Student: The target is flagellar protein FliS from Actinomycetota, with this sequence: MTAAHLRDRYLQDSINTASPARLLVMLYDRLILDLTQGEEALREGDRDAAHERITHAQEIVLELRVTLDLEAWDGAPGLANLYGFILTELIGANIAKSPERVAGCRTLLEPLRDAWREAAVAAK

The starting nanobody is: QLQLVESGGGLVQAGGSLRLSCTASGSTRTMGWFRQGPGKEREFVAYIFIKPGIIYYADSVKGRFTISRDNAKNTLYLQMNSLKSEDTAVYYCAAFSESYNSPLVWGKGTRVTVSS

Modelled complex:
Amino acid sequence: MTAAHLRDRYLQDSINTASPARLLVMLYDRLILDLTQGEEALREGDRDAAHERITHAQEIVLELRVTLDLEAWDGAPGLANLYGFILTELIGANIAKSPERVAGCRTLLEPLRDAWREAAVAAK
Amino acid sequence: QLQLVESGGGLVQAGGSLRLSCTASGSTRTMGWFRQGPGKEREFVAYIFIKPGIIYYADSVKGRFTISRDNAKNTLYLQMNSLKSEDTAVYYCAAFSESYNSPLVWGKGTRVTVSS
Repeated sequence: MTAAHLRDRYLQDSINTASPARLLVMLYDRLILDLTQGEEALREGDRDAAHERITHAQEIVLELRVTLDLEAWDGAPGLANLYGFILTELIGANIAKSPERVAGCRTLLEPLRDAWREAAVAAK
Repeated sequence: QLQLVESGGGLVQAGGSLRLSCTASGSTRTMGWFRQGPGKEREFVAYIFIKPGIIYYADSVKGRFTISRDNAKNTLYLQMNSLKSEDTAVYYCAAFSESYNSPLVWGKGTRVTVSS
């Protein structure tokens, strides 16, 4: 079974149902938006807006972590560990009011968002 | 096993409104609406990620349709306003109960016909 054959099967499944990759892109886009707005709010000294954005970002990361099937693929345990680190880091960043630590979390997550976007496009 | 039951479909005049309901037999992490028009593929309409409260709409319905949820009744609603003939379809409720890697669970659908 070739990589092209596996990709063709994935494309067929995506045409007929909501793609799992598409749903993940939706969550990640909102997560990245929250972190961007939270970082901006911290740099502007708007602590209430920052708290709201960072807290909502934490809710998204928690949802991603608790719904991750650790046995679905060999990268899943590593991804679960990354989500755990991000949760801890966002708590610390919000307490310290550190836009740099929020930006650090965003920087770690953006490549994953891009990977899910690529997977969703390839599913077409 | 999770089951989804849609209701509220019917015949409605163009420009009119209709409210669809979907009741889940158990706990869900997401819920949403898809539709299949005559001779067309099933397409995305609106979706909610329940815990984080994130809502998405297809561009074709944005501003006209509103998704909402009654958590106590485990029921998802679709308020459809300014209906067009292009909205004629069987509307399906869909949900994930546990993992986003699992197959979606689908209801049997409710028919909406928009007359001109």

Tutor: All structures and binding outcomes here are computed predictions, not assay measurements.

Student: Numbering each chain sequentially, round one makes the replacement F49Y in the binder. What happens?

Tutor: F49 rests against target L23, M26 and L27. The variant scores below the start, which remains the parent sequence, meaning the best design so far. Tyrosine adds only a hydroxyl, but the complex cannot be modelled reliably, so no contacts explain the drop.

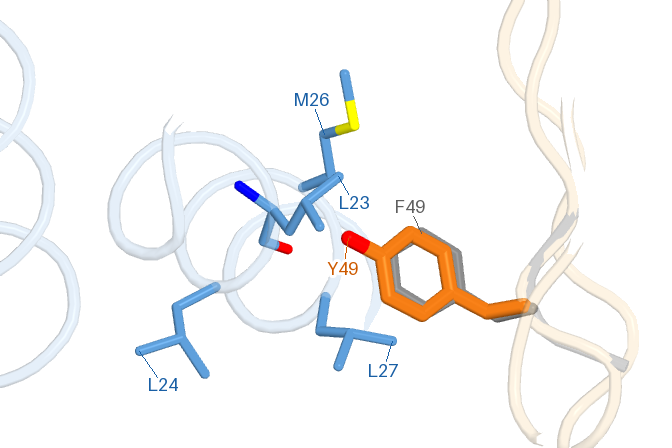
F49Y is overlaid on the earlier pose, with the old side chain gray, the new one orange, and target L23, L24, M26 and L27 blue. These views use one predicted model apiece and draw its polar contacts as dashes; the description keeps to bonds found in a majority of the models.

Student: What about P52L in round two?

Tutor: P52 touches target E63, and its backbone hydrogen-bonds to target H56. Leucine is superior by the score and joins the parent sequence. It keeps both interactions and also reaches target E59 and I60, while binder Y100 picks up target L64. The longer nonpolar side chain probably covers more of this helix.

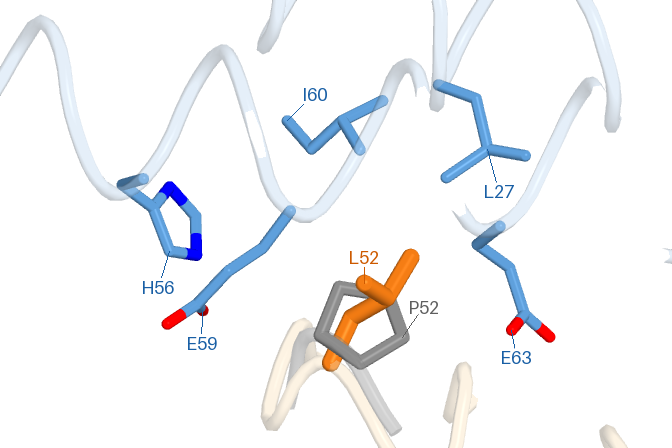
P52L is shown with target L27, H56, E59, I60 and E63.

Student: Round three combines Y47W+F96Y+N101E. How does that fare?

Tutor: Y47 contacts target L23, F96 contacts target P20 and L23, and N101 only grazes target residues including L68, W73 and W116. The combination scores below the parent sequence and is dropped. The binder shifts: W47 still meets target L23, but Y96 and E101 make only glancing contacts, and Y100 loses its hydrogen bond to target E63. No single replacement can be blamed.

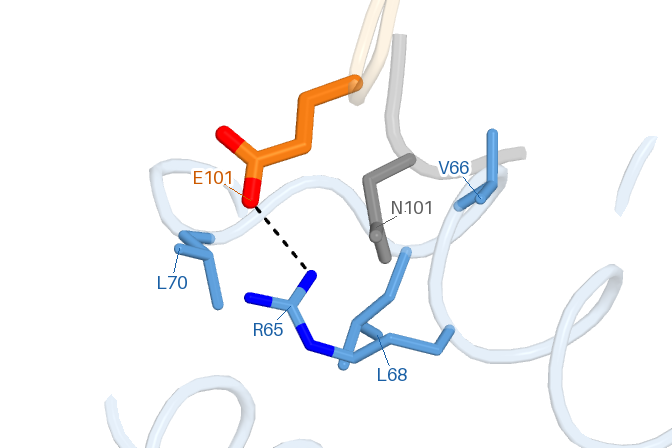
N101E appears near target R65, V66, L68 and L70, with the old binder overlaid on the new pose.

Student: Round four tries F49Y with L52 in place. What is the result?

Tutor: F49 again lies against target L23, M26 and L27. This time the variant scores far above the parent sequence and replaces it. Y49 hydrogen-bonds to the backbone of target L23 and stays against L27. Binder F34 and F44 also gain contact with target L23, and binder L104 with target P20. Only P52L separates this from round one, so L52 may help seat the binder where the hydroxyl can find a partner.

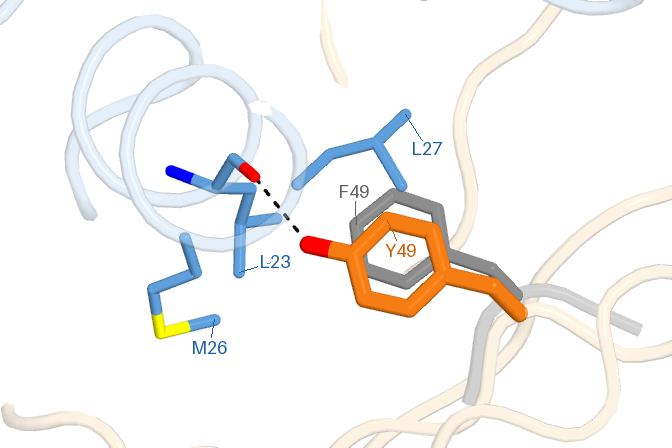
F49Y is shown beside target L23, M26 and L27.

Student: And Y100I in round five?

Tutor: Y100 sits among target L27, E63, L64 and T67, with a hydrogen bond to E63. Isoleucine is far inferior by the score, so tyrosine stays. I100 merely brushes target L24, L27, L64 and T67. It probably lacks the reach to fill this site, and it has no hydroxyl to offer the glutamate.

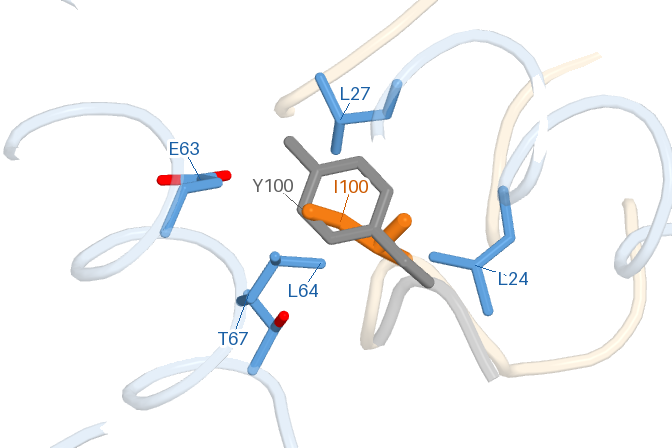
Target L24, L27, E63, L64 and T67 are drawn around Y100I.

Student: How does F96I do in round six?

Tutor: The F96 ring covers target P20 and L23. The variant falls far below the parent sequence and is set aside. No dependable binding arrangement emerges, so it is only an inference that a short, branched side chain cannot supply the ring's packing in this design.

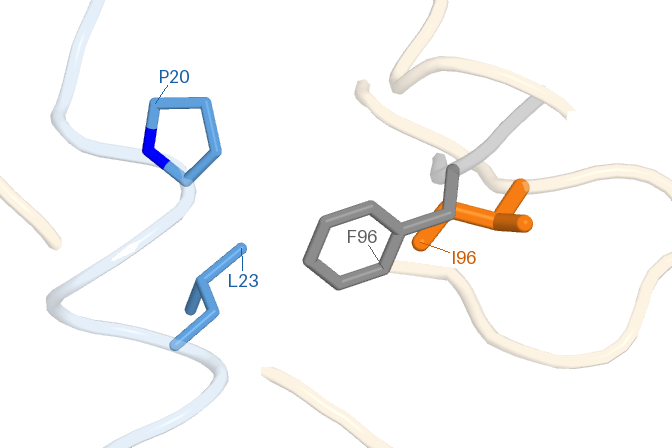
F96I is superimposed on the earlier pose beside target P20 and L23.

Student: Round seven is L104M. What does that do?

Tutor: L104 also leans on target P20 and L23. Methionine scores far below leucine, which is retained. The variant's placement is uncertain. Both residues are hydrophobic, so leucine's compact, branched shape may suit this patch better than a flexible chain.

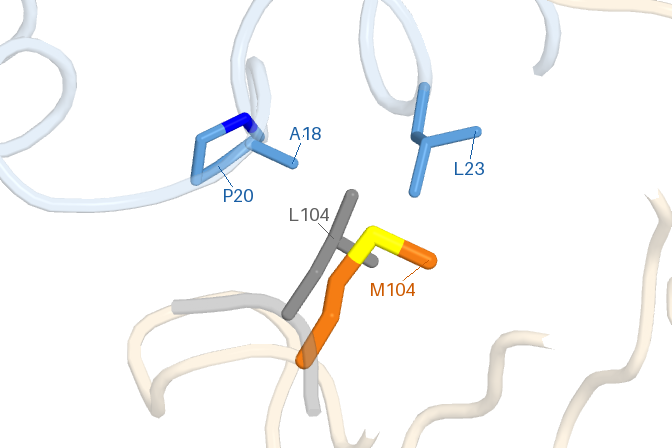
L104M is shown with target A18, P20 and L23.

Student: What comes of F96T in round eight?

Tutor: F96 still contacts target P20 and L23. By the score, threonine is far inferior, and the parent sequence stands. T96 has no consistent contact, and the binder moves. Its Y100 and N101 now engage target V66, but Y49 loses the hydrogen bond to target L23. The ring may help hold this parent in position in a way a small polar residue cannot.

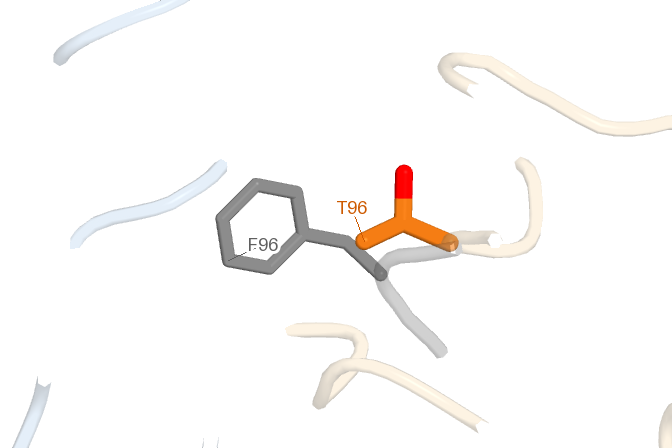
F96T is shown with the old binder overlaid on the new pose and no target residue near enough to draw.

Student: What about Y49I in round nine?

Tutor: Y49 bonds to the backbone of target L23 and touches target L27. The replacement scores far below the parent sequence and is not kept. There is no trustworthy model of its contacts, but isoleucine removes both ring and hydroxyl, which plausibly costs an anchor on this helix.

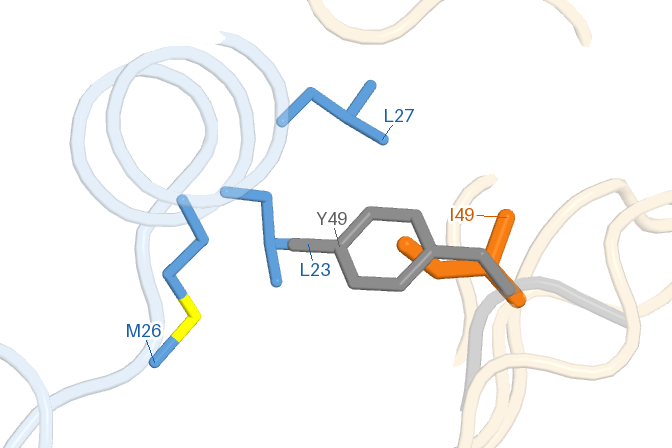
Y49I appears beside target L23, M26 and L27.

Student: Round ten makes F96R. How does it compare?

Tutor: This exchanges the ring lying on target P20 and L23 for a long, charged side chain. It is inferior by the score, so F96 remains. R96 just skims target T67 in a shifted complex. Binder R29 gains a hydrogen bond to that threonine, while Y49 again loses its bond to target L23. Arginine probably suits the nonpolar patch poorly, though the contacts do not explain why it costs less than isoleucine or threonine.

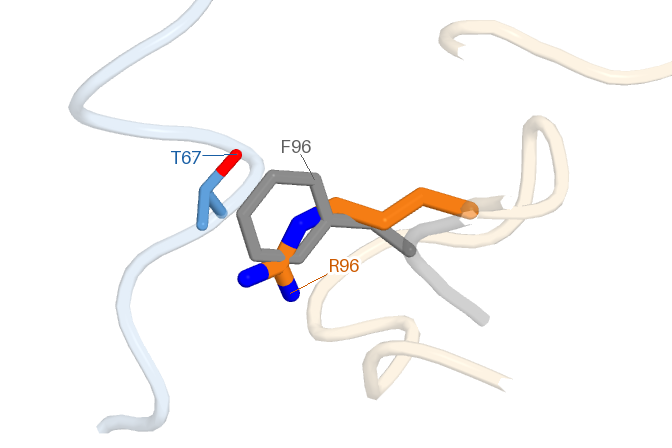
F96R is drawn with target T67, the old binder superimposed on the new pose.

Student: And L104Y in round eleven?

Tutor: The leucine lies against target P20 and L23. Tyrosine scores far below it, leaving the parent sequence unchanged. The binder cannot be placed with confidence. Together with methionine, this suggests that the position depends on a particular shape that extra bulk cannot replace.

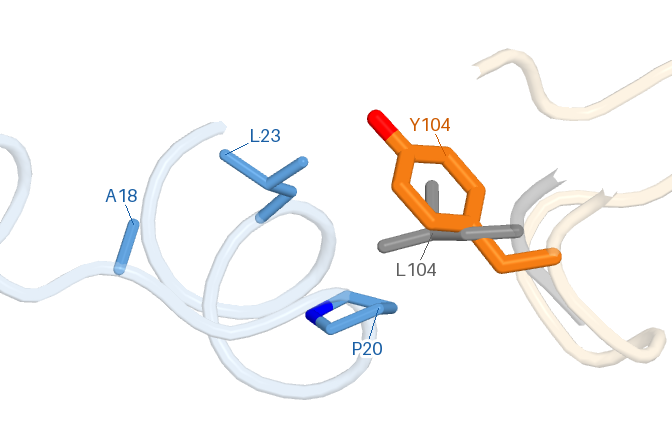
Target A18, P20 and L23 are shown around L104Y.

Student: What does S102Y do in round twelve?

Tutor: S102 makes only faint contact with target P20. The variant is inferior by the score and is discarded. Y102 touches and hydrogen-bonds to target D69, but binder F44 loses target L23 and binder S99 loses target T67. Those losses may outweigh the new bond.

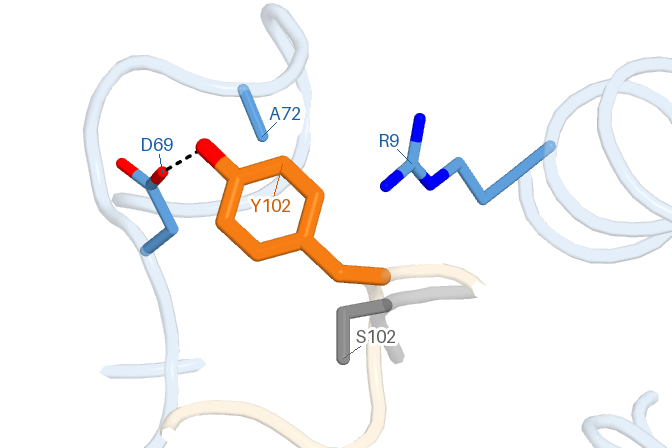
S102Y is shown with target R9, D69 and A72.

Student: Round thirteen is I55T. What happens there?

Tutor: I55 has no persistent contact with the target. Threonine scores far below the parent sequence, so isoleucine stays. The predicted complex is unreliable, and contacts do not explain the result. Possibly I55 supports its binder neighbors I54 and Y56, which do touch the target.

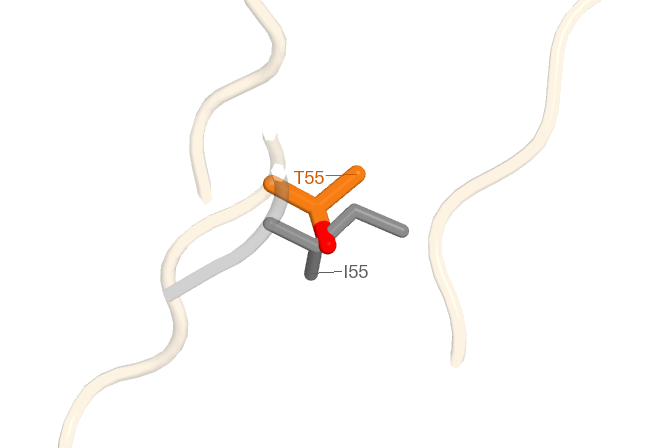
I55T is shown with no target residue close enough to include.

Student: How about F96L+N101Y+S102W in round fourteen?

Tutor: Beforehand, F96 covers target P20 and L23, the N101 backbone hydrogen-bonds to target R9, and S102 grazes target P20. The combination is far superior by the score, and all three replacements enter the parent sequence.

L96 only brushes target L23. Y101, however, nestles among target L24, L64, T67, L68 and W116, hydrogen-bonding to the target's L64 backbone and to its Y83. W102 lies against target R9, Y10, A72 and W73, and binder K51 gains contact with target E63. The two aromatics probably bury enough new surface to offset lighter packing at position 96. No replacement is isolated, though, so none can take the credit, and L96 could be helpful or merely tolerated.

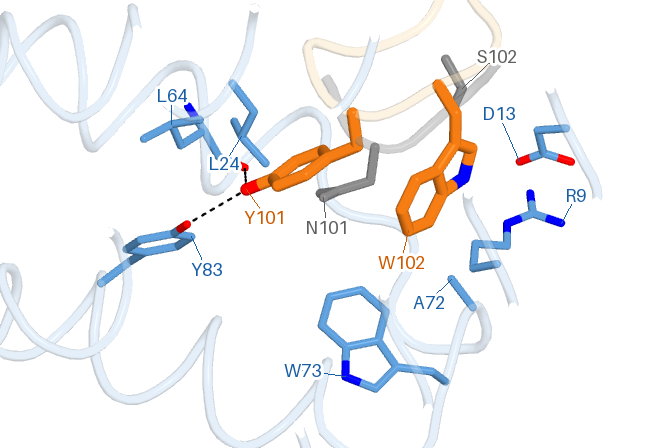
N101Y+S102W is shown with target R9, D13, L24, L64, A72, W73 and Y83.

Student: Round fifteen tries Y49I on this parent sequence. What is the outcome?

Tutor: Y49 still touches target L27 and bonds to the target's L23 backbone. Isoleucine again scores far below tyrosine and is rejected, with no reliable placement. The added contacts elsewhere apparently do not make Y49 dispensable.

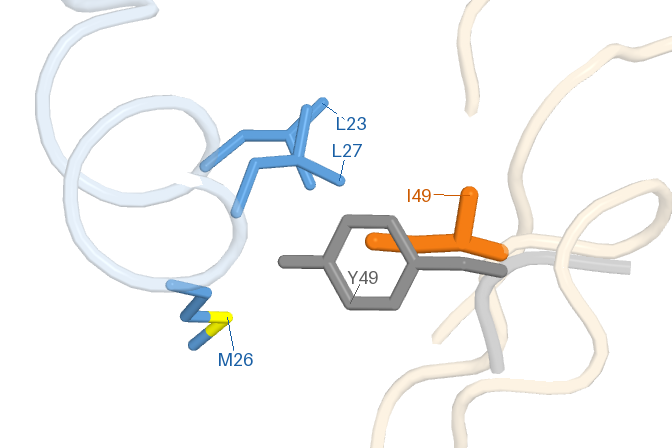
Target L23, M26 and L27 are drawn beside Y49I.

Student: What about L104E in round sixteen?

Tutor: L104 now contacts target S19, P20 and L23. Glutamate is far inferior by the score, and leucine is kept. The model is too uncertain to give new contacts, but burying a charge against this largely nonpolar patch would probably be costly. Like methionine and tyrosine, glutamate also lacks leucine's shape.

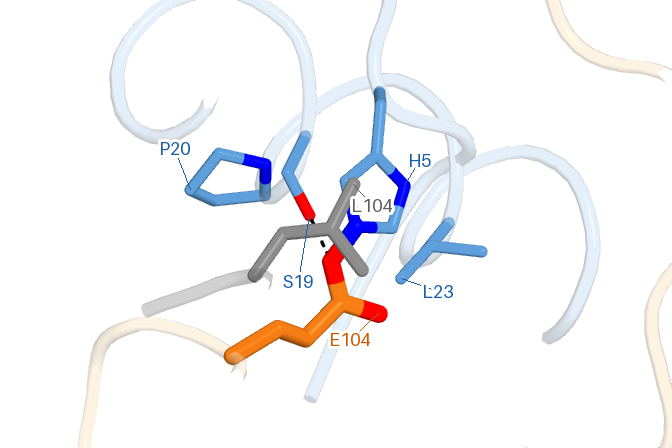
L104E appears with target H5, S19, P20 and L23.

Student: And Y100L in round seventeen?

Tutor: Y100 rests on target L27, E63 and T67 and hydrogen-bonds to E63. Leucine scores below the parent sequence and is not adopted. L100 contacts target E63 and L64, and its backbone bonds to target T67. Binder S99 trades its packing on that threonine for a hydrogen bond to its backbone. These contacts seem to make up only partly for the ring and hydroxyl. The drop is smaller than with isoleucine, although the parents differ.

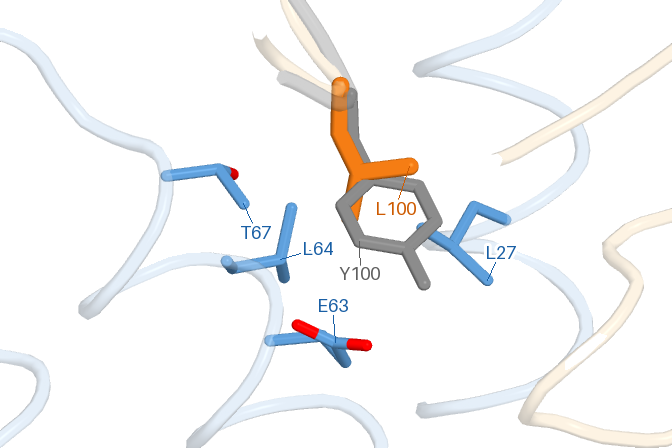
Y100L is shown with target L27, E63, L64 and T67.

Student: Which design is best overall?

Tutor: The round fourteen design, carrying F49Y+P52L+F96L+N101Y+S102W, scores far above the start and has a confidently predicted interface. Its sequence is: QLQLVESGGGLVQAGGSLRLSCTASGSTRTMGWFRQGPGKEREFVAYIYIKLGIIYYADSVKGRFTISRDNAKNTLYLQMNSLKSEDTAVYYCAALSESYYWPLVWGKGTRVTVSS

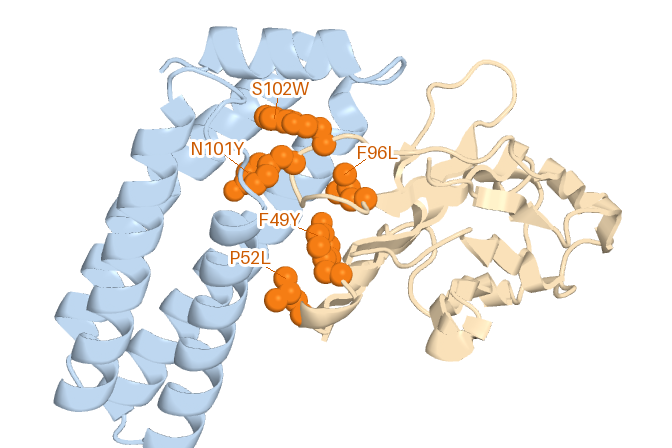
The whole final complex has the target pale blue, the binder pale orange, and side chains that differ from the start as orange spheres.

Student: What does this target want from a binder?

Tutor: The predictions favor hydrophobic packing against its helices, secured by tyrosines that also form hydrogen bonds. Binder Y49 bonds to the target's L23 backbone, but is favored only once L52 is there to cover target I60 and its neighbors. Binder Y100 bonds to target E63. Binder Y101 fills the site around target L64, Y83 and W116, and W102 covers target Y10 and W73, a pair favored as a set with L96. At binder position 104, leucine suits target P20 and L23 better than any alternative tried.

Around this core, binder R29 and K51 form modelled salt bridges with target E63, while F44, Y47, I54 and Y56 add packing, though their individual contributions are untested.

The predictions argue against aliphatic substitutes for binder Y49 or Y100, against methionine, tyrosine or glutamate at 104, and against isoleucine, threonine or arginine alone at 96. They also disfavor S102Y alone despite its new hydrogen bond, and they favor keeping I55 even though it makes no steady contact with the target.